What a binder needs on an arginine-rich face of a restriction endonuclease

Which surface of the target does the binder cover? The target is a restriction endonuclease from Pseudomonadota, possibly a single domain of it; such enzymes cut DNA. The covered face is crowded with positive charge: Arg49, Arg52, Arg80, Arg85 and Arg88 lie on its helices, and Arg64, Lys90 and Arg110 on its loops. Between them are small nonpolar patches at Ala50, Leu81 and Met84.

Target sequence: MPKKNTNARYRTEAFERQNGRCIYCDAQMWLGGALAQRAFGEAHGIRPRAARAFKATAEHLVPRQNGGRTDRDNIAAACRLCNMRRHRRKWQLTPEQFRAHVQRRLAAGRWR

What meets it? A 70-residue minibinder, mostly helical, whose helix 2, helix 4 and connecting loops make most of the contacts. At the start, its Asp23, Asp54, Asp58 and Asp59 pair with target arginines, while Leu25, Phe57, Ile65 and Leu68 cover nonpolar ground.

Starting binder: MSKLLKKYNFTPEQEAVVYDLLDFLENSDGDIGEGSYYKNLPPEEREIMKLISDDDFDDLTSIYIASLNQ

The predicted pose of the binder on its target:
Amino acid sequence: MPKKNTNARYRTEAFERQNGRCIYCDAQMWLGGALAQRAFGEAHGIRPRAARAFKATAEHLVPRQNGGRTDRDNIAAACRLCNMRRHRRKWQLTPEQFRAHVQRRLAAGRWR
Amino acid sequence: MSKLLKKYNFTPEQEAVVYDLLDFLENSDGDIGEGSYYKNLPPEEREIMKLISDDDFDDLTSIYIASLNQ
Repeated sequence: MPKKNTNARYRTEAFERQNGRCIYCDAQMWLGGALAQRAFGEAHGIRPRAARAFKATAEHLVPRQNGGRTDRDNIAAACRLCNMRRHRRKWQLTPEQFRAHVQRRLAAGRWR
Repeated sequence: MSKLLKKYNFTPEQEAVVYDLLDFLENSDGDIGEGSYYKNLPPEEREIMKLISDDDFDDLTSIYIASLNQ
């Protein structure tokens, strides 16, 4: 039997609400499996492994470790790269602070 | 890529850990917080990754992704 993932459902809702663009870097993202990954890569001129960075993820705006719940109000869509980088940080940035950081790095050509 | 890592004076074994973890991170799904990268790392590997600054990590992952395109 297939198993539902609440993260995936809310991520997909956020993805649609955001017109398929990352809440932090504004890059076009993709959803789905290996076929979608290859299609995204072909459309953007990158290899499938590199396209993984642009897969949409369930972004907890308030991380679980800080009391954030998995619900629609706390889940946005962020690309894997932004999601990974934000939550790897030693000191959590708010979504707004992290977006500002990402946008500064993009403007300098230093994000991707 | 190796230029960013030179200031950390990693052994070849430690550099291999960094590269393997970059590949793992690109394959991981979802939230890094709970049940994620940091929580599932062996302690030795976690310590290596703690040494790398946030800015260097961001730059390393950019270089790594670019290398996947050759």

How firm is the evidence? No binding has been measured here: the structures and the outcomes alike are computed predictions. Each step tests one or more swaps on the baseline, the best design so far.

Step 1 pairs E34R with L68N. Loop residue Glu34 forms a salt bridge with target Arg64; Leu68, on helix 4, lies against Arg49 and Ala50. Would these swaps make the binder better?
Result: Probably not; it looks worse, and the baseline stays. The variant has no dependable predicted placement, so its contacts can't be read. A likely reason is that Arg34 would set positive charge against Arg64, while Asn68 gives up nonpolar cover.

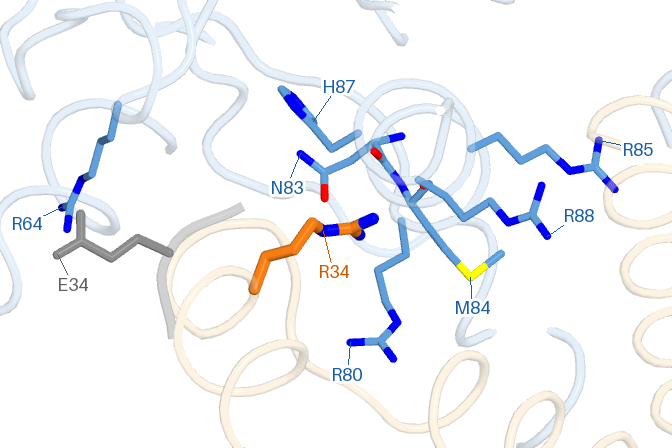
E34R, with the variant laid onto the earlier design's pose, near target Arg64, Met84 and Arg88; old side chain gray, new one orange, target residues blue. The close-ups each come from a single predicted structure, whose polar contacts are dashed; the text goes by what most predictions agree on, which may be fewer bonds.

Step 2 pairs N27R with Q70A. Asn27, on helix 2, sits lightly by target Arg52 and Arg80; Gln70, at the chain's end, is just within reach of Arg47. For binding to the target, is this variant an upgrade or a downgrade?
Result: Neither; a sideways move by prediction, and the baseline stays. The backbones of Arg27 and Ala70 now hydrogen-bond to Arg52 and Arg47, and Glu26 and Asp29 gain salt bridges with Arg49 and Arg52. Added positive charge at 27 may offset those gains.

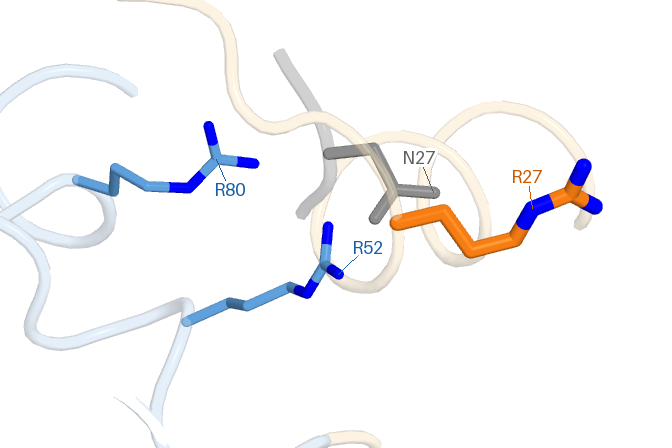
N27R beside target Arg52 and Arg80.

Step 3 pairs S28N with I32E, both in the loop after helix 2. Ser28 offers a backbone hydrogen bond to target Arg80, and Ile32 rests on Met84. Is this variant a weaker or stronger partner for the target?
Result: Apparently neither, so the baseline stays. The backbone bond at 28 shifts to Arg52, and Glu32 only grazes Asn7. Elsewhere Glu26 pairs with Arg49 and Tyr37 covers Met84, which may make up for the lost isoleucine contact.

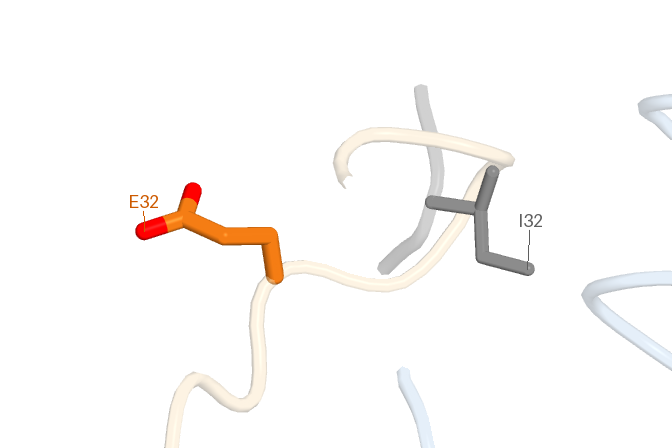
I32E, with the old binder laid onto the new pose; no target residue is close enough to be drawn.

Step 4 pairs E34I with D54E. Glu34 again holds target Arg64 by a salt bridge, and Asp54, on helix 4, pairs with Arg88 and Arg89. Where does this variant land relative to the baseline?
Result: Below it, the prediction says, so the baseline stays. No reliable pose emerges to show new contacts. Isoleucine cannot pair with Arg64, a plausible cost, though the part played by Glu54 stays unclear.

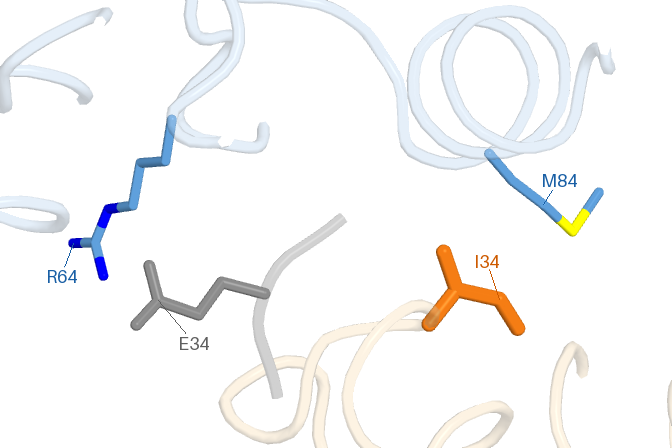
E34I, with the variant laid onto the earlier design's pose, near target Arg64 and Met84.

Step 5 pairs D23S with D55F. Asp23, on helix 2, forms a salt bridge with target Arg49; Asp55, on helix 4, lies loosely near His101 and Arg105. With this variant, does the binder become less sticky toward the target?
Result: Yes, much less sticky by prediction, and the baseline stays. The modelled placement is too uncertain to interpret. Both swaps remove negative charge from a positive surface, which probably hurts.

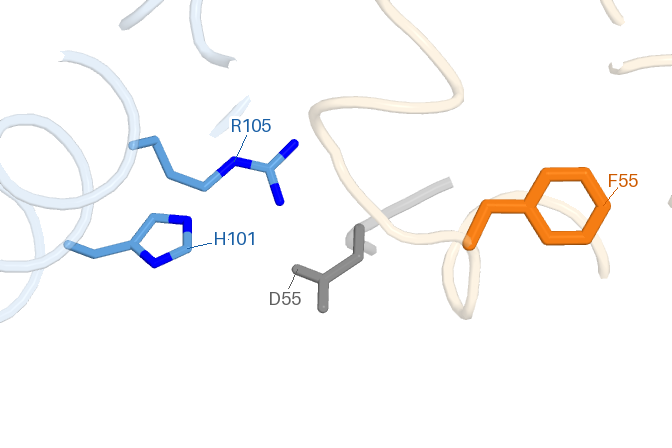
D55F, with the variant laid onto the earlier design's pose, near target His101 and Arg105.

Step 6 pairs N27E with N69Q. Asn27 sits lightly by target Arg52 and Arg80. Asn69, near the end of helix 4, lies on Ile46 and Ala50, and its side chain hydrogen-bonds to the backbone of Arg47. Do these swaps reduce the binder's affinity for the target?
Result: No, the predicted affinity stays about as it was, and so does the baseline. Gln69 keeps the Arg47 bond and adds one to the backbone of Gly45; the backbone of Glu27 bonds to Arg52. Glutamine is a longer amide with similar chemistry, which may be why little changes.

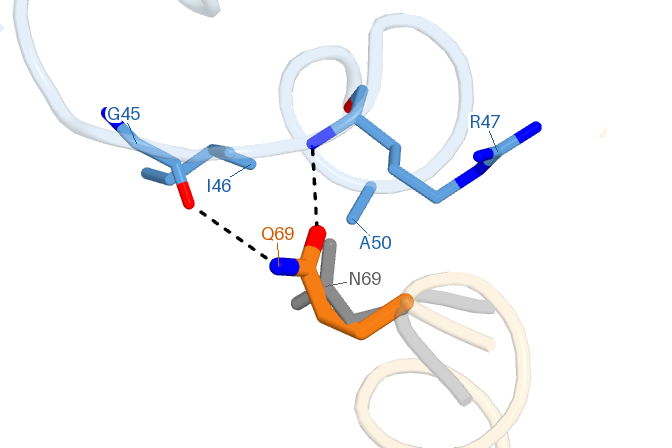
N69Q among target Gly45, Ile46, Arg47 and Ala50.

Step 7 makes a single swap, E26N, on helix 2. Glu26 gives target Arg80 a backbone hydrogen bond. Would E26N make the binder better?
Result: Probably, yes; this becomes the new baseline. The backbone bond at 26 moves to Arg52, and the binder's Asp29 gains a salt bridge with Arg52. That bridge may help, but the contacts do not fully explain why giving up a negative charge pays here.

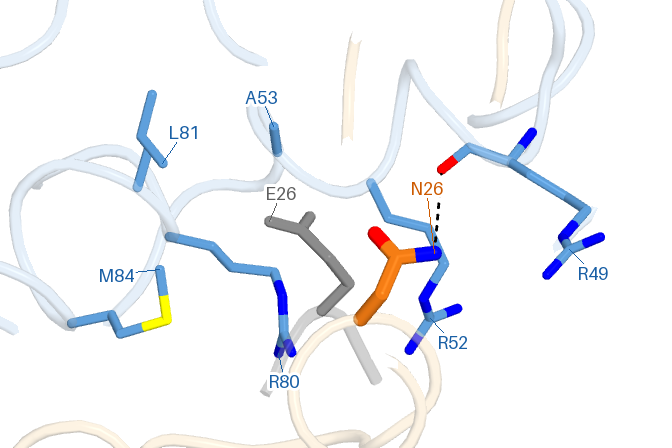
E26N near target Arg49, Arg52 and Arg80.

Step 8 combines L25A, M49W and I52E. Leu25, on helix 2, lies on target Met84 and gives Arg80 a backbone hydrogen bond; Met49, on helix 3, and Ile52, in the next loop, each give one to Arg88. Is this variant an upgrade or a downgrade?
Result: A steep downgrade, according to the prediction; the baseline stays. No trustworthy pose remains to compare. Alanine's smaller side chain probably covers less of Met84, but the three effects cannot be separated.

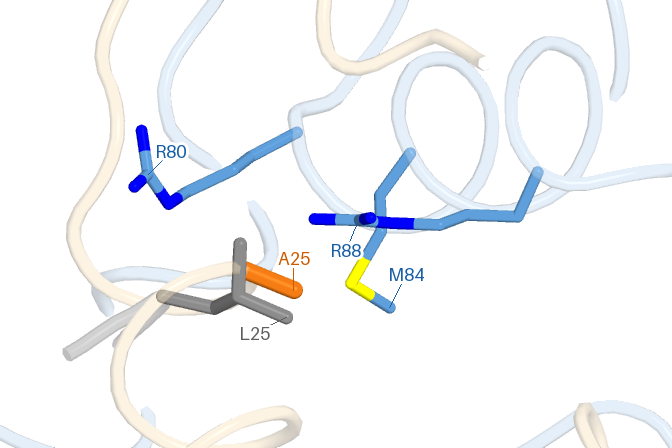
L25A near target Arg80, Met84 and Arg88.

Step 9 pairs I32P with F57M. In this baseline Ile32 only brushes target Arg80, while Phe57, on helix 4, covers Met84 and Arg88. Is this variant a weaker or stronger partner?
Result: Stronger, it appears from the prediction, and it becomes the new baseline. Pro32 now rests on Asn83 and Met84, while Met57 keeps only Arg88. Asp31 and Glu34 gain hydrogen bonds to Asn83 and Asn7, though the backbone bonds from 49 and 52 to Arg88 disappear. Proline's nonpolar contact with Met84 may help; the pair cannot be untangled.

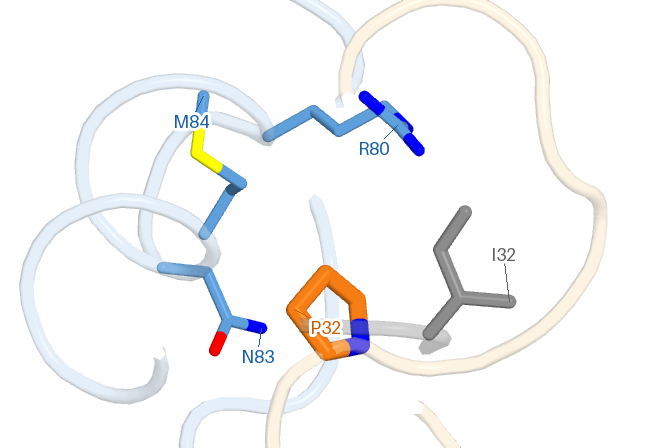
I32P near target Arg80, Asn83 and Met84.

Step 10 pairs D31G with G35Y, both in the loop. Asp31 hydrogen-bonds to target Asn83, and Gly35 barely reaches Arg64. Where does this variant land relative to the baseline?
Result: Far below it, by prediction, so the baseline stays. Neither new residue keeps a steady contact, and the bonds from Asp31 to Asn83 and from Glu34 to Asn7 are gone. Glycine has no side chain to replace aspartate's bond, a likely part of the loss.

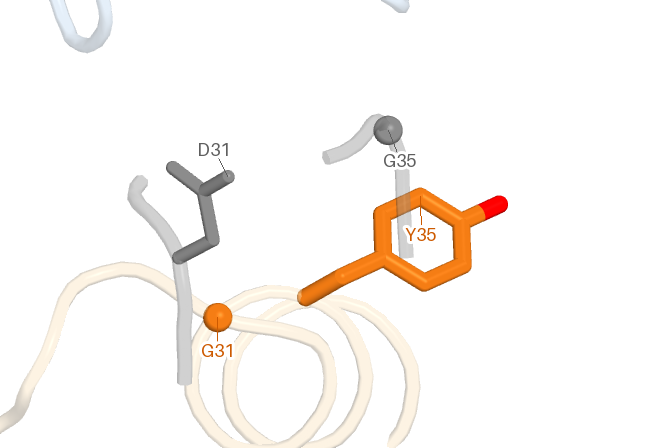
D31G and G35Y, with the old binder laid onto the new pose; no target residue is close enough to be drawn.

Step 11 makes one swap, K50H, on helix 3, where Lys50 sits loosely by target Lys90. With K50H, does the binder become less sticky toward the target?
Result: Yes, less sticky in the prediction, and the baseline stays. His50 gains a backbone hydrogen bond to Lys90, but Asp31 loses Asn83, Tyr37 loses Arg80 and Asp54 loses its salt bridge with Lys90. Those losses may outweigh the gain.

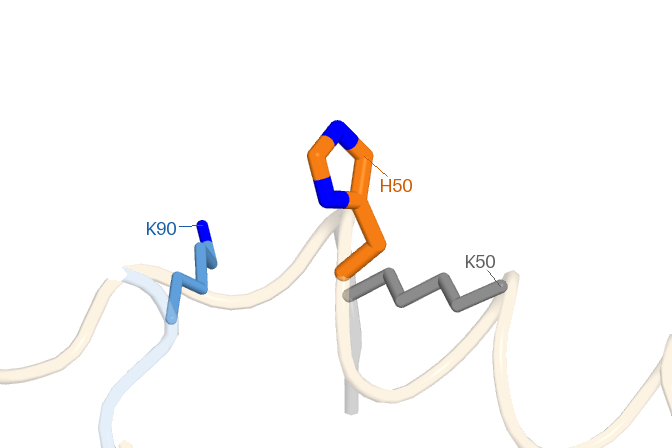
K50H beside target Lys90.

Step 12 combines N27R, E45F and M57F. Asn27 lies lightly by target Arg52 and Arg80, Glu45 on helix 3 has no steady contact, and Met57 covers Arg88. Does this set reduce the binder's affinity for the target?
Result: No, the predicted affinity rises, and this is the new baseline. Phe57 covers both Met84 and Arg88, and Asp23 pairs with Arg49. Phenylalanine's broad nonpolar ring probably suits Met84. Arg27 sits awkwardly close to the like-charged Arg49, and Phe45 touches nothing steadily, so their shares are unknown.

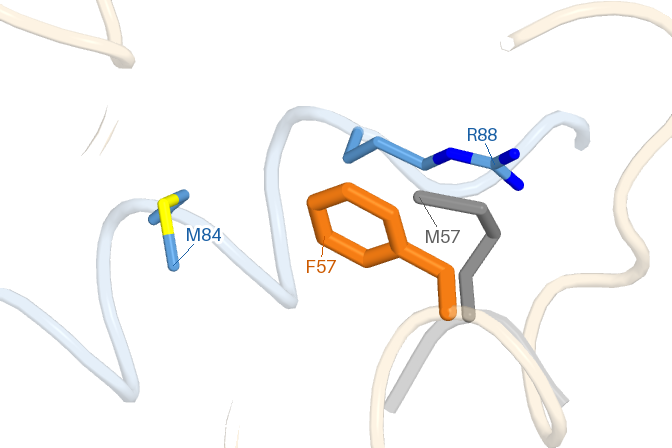
M57F against target Met84 and Arg88.

Step 13 makes one swap, D58Y, on helix 4. Asp58 forms a salt bridge with target Arg85 and also touches Trp111. Would D58Y make the binder better?
Result: Probably not; it looks worse, and the baseline stays. Tyr58 spreads over Arg85, His101, Arg105 and Trp111, but being uncharged it cannot form the salt bridge. That loss is a likely reason, alongside the loss of Asp23's bridge to Arg49.

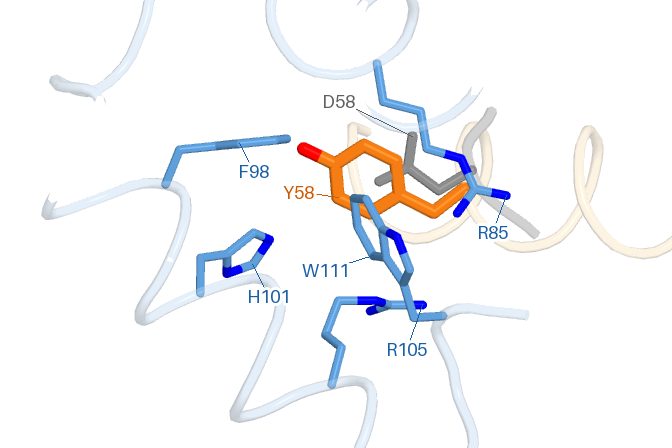
D58Y among target Arg85, His101, Arg105 and Trp111.

Step 14 pairs R27N with D58E. Arg27 sits near the like-charged target Arg49, and Asp58 holds Arg85 by a salt bridge. Is this variant an upgrade or a downgrade?
Result: A downgrade, by prediction; the baseline stays. Glu58 pairs with Arg89 and Arg105 and hydrogen-bonds to His101, but the bridge to Arg85 is gone, as is Asp23's to Arg49. The longer acid seems to trade partners at a net cost, though R27N may contribute.

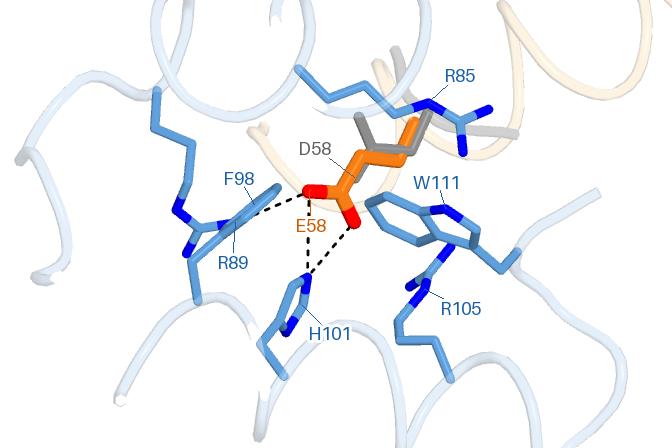
D58E near target Arg85, Arg89, His101 and Arg105.

Step 15 combines L25E, Y38I and I52Q. Leu25 covers target Met84. Loop residue Tyr38 hydrogen-bonds to the backbone of Met84 and lies on His87 and Arg88, and Ile52 gives Arg88 a backbone bond. Is this variant a weaker or stronger partner?
Result: Much weaker, it appears from the prediction, so the baseline stays. Glu25 no longer covers Met84, Ile38 keeps only Arg88, and the backbone bond at 52 moves to Lys90. Isoleucine has no hydroxyl to replace tyrosine's hydrogen bond, one probable cost among several.

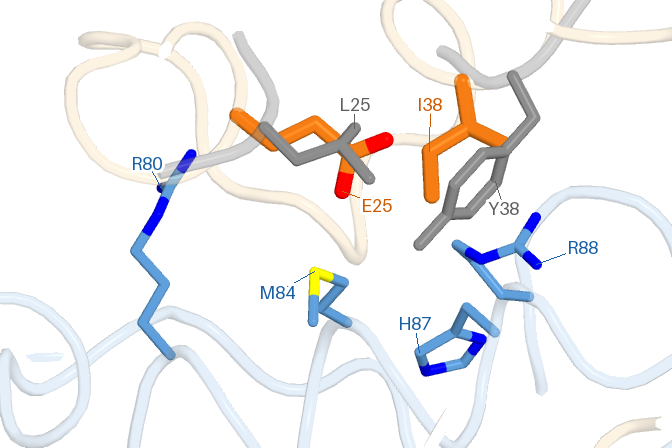
L25E and Y38I near target Arg80, Met84, His87 and Arg88.

Step 16 makes one swap, D31Y, in the loop. Here Asp31 lies loosely among target Asn7, Ala58, His60 and Asn83. Where does this variant land relative to the baseline?
Result: Below it, the prediction suggests, and the baseline stays. Tyr31 is only lightly in touch with Asn83 and His87. Asp58 adds a salt bridge with Arg88, but Asp23 and Asn26 lose their bonds to Arg49, which may tip the balance.

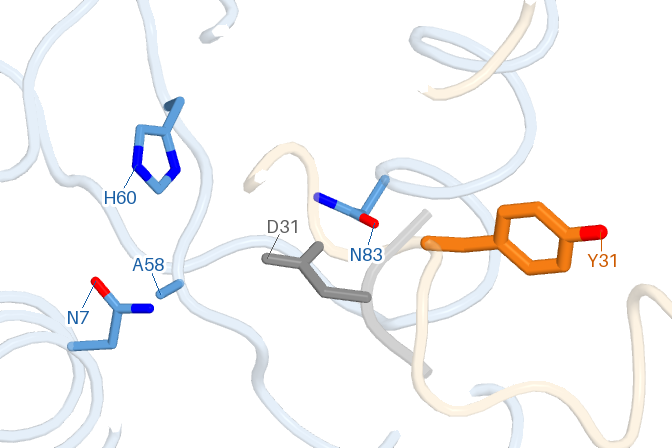
D31Y near target Asn7, Ala58, His60 and Asn83.

Step 17 pairs G35P with I52L, both in loops. Gly35 just grazes target Gln65, and the backbone of Ile52 hydrogen-bonds to Arg88. With this variant, does the binder become less sticky toward the target?
Result: No, it becomes stickier by prediction, and it is the new baseline. Pro35 still only grazes Gln65, and Leu52 keeps its backbone bond, joined by one from Ser53 to Arg88. Proline may steady the loop, but the contacts explain little of the gain.

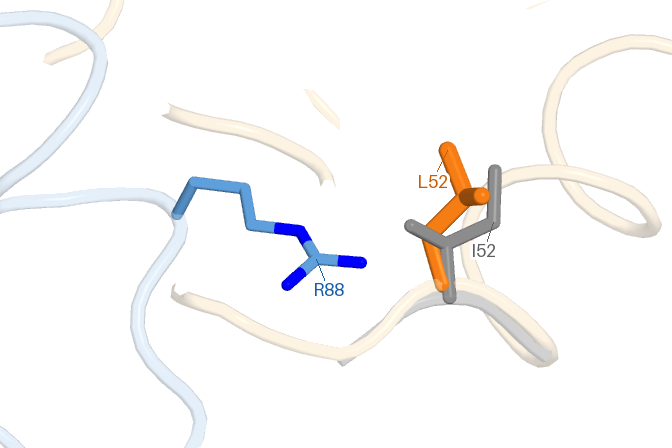
I52L beside target Arg88.

Which design is the overall best? The one from step 17, predicted to be far better than the start. It carries E26N, N27R, I32P, G35P, E45F and I52L, with Phe57 restored.

Final binder: MSKLLKKYNFTPEQEAVVYDLLDFLNRSDGDPGEPSYYKNLPPEFREIMKLLSDDDFDDLTSIYIASLNQ

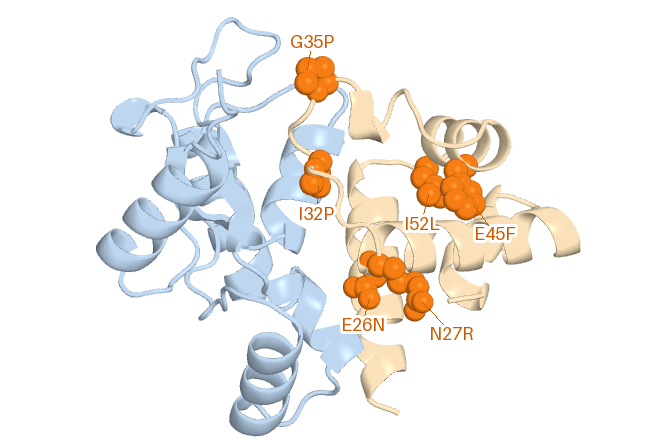
The whole final complex, target pale blue and binder pale orange, with the side chains that differ from the start as orange spheres.

What does this target want from a binder? The predictions favor negative charge placed against particular arginines. Asp58 has the clearest case: tyrosine alone and glutamate in a pair both lose its bridge to Arg85 and both rank lower. Asp31 also looks worth keeping, since tyrosine alone and glycine in a pair fare worse. Asp23 and Glu34 appear useful opposite Arg49 and Arg64, though they were replaced only alongside other residues.

Where does nonpolar or aromatic surface belong? Around Met84, the predictions favor leucine at 25, tyrosine at 38 and proline at 32, all judged from combined swaps. At 57, both methionine and phenylalanine appear in improved designs, so neither is clearly required. At 52, leucine comes with a gain and the polar replacements with large losses, again in company.

What is best avoided? More acid is not always better: at 26, asparagine alone is predicted to beat glutamate. Histidine at 50 looks unfavorable. Position 27 seems tolerant, with no clear preference among asparagine, glutamate and arginine. The safest course is to keep the well-matched acids and the nonpolar cover over Met84, and to test doubtful positions one at a time.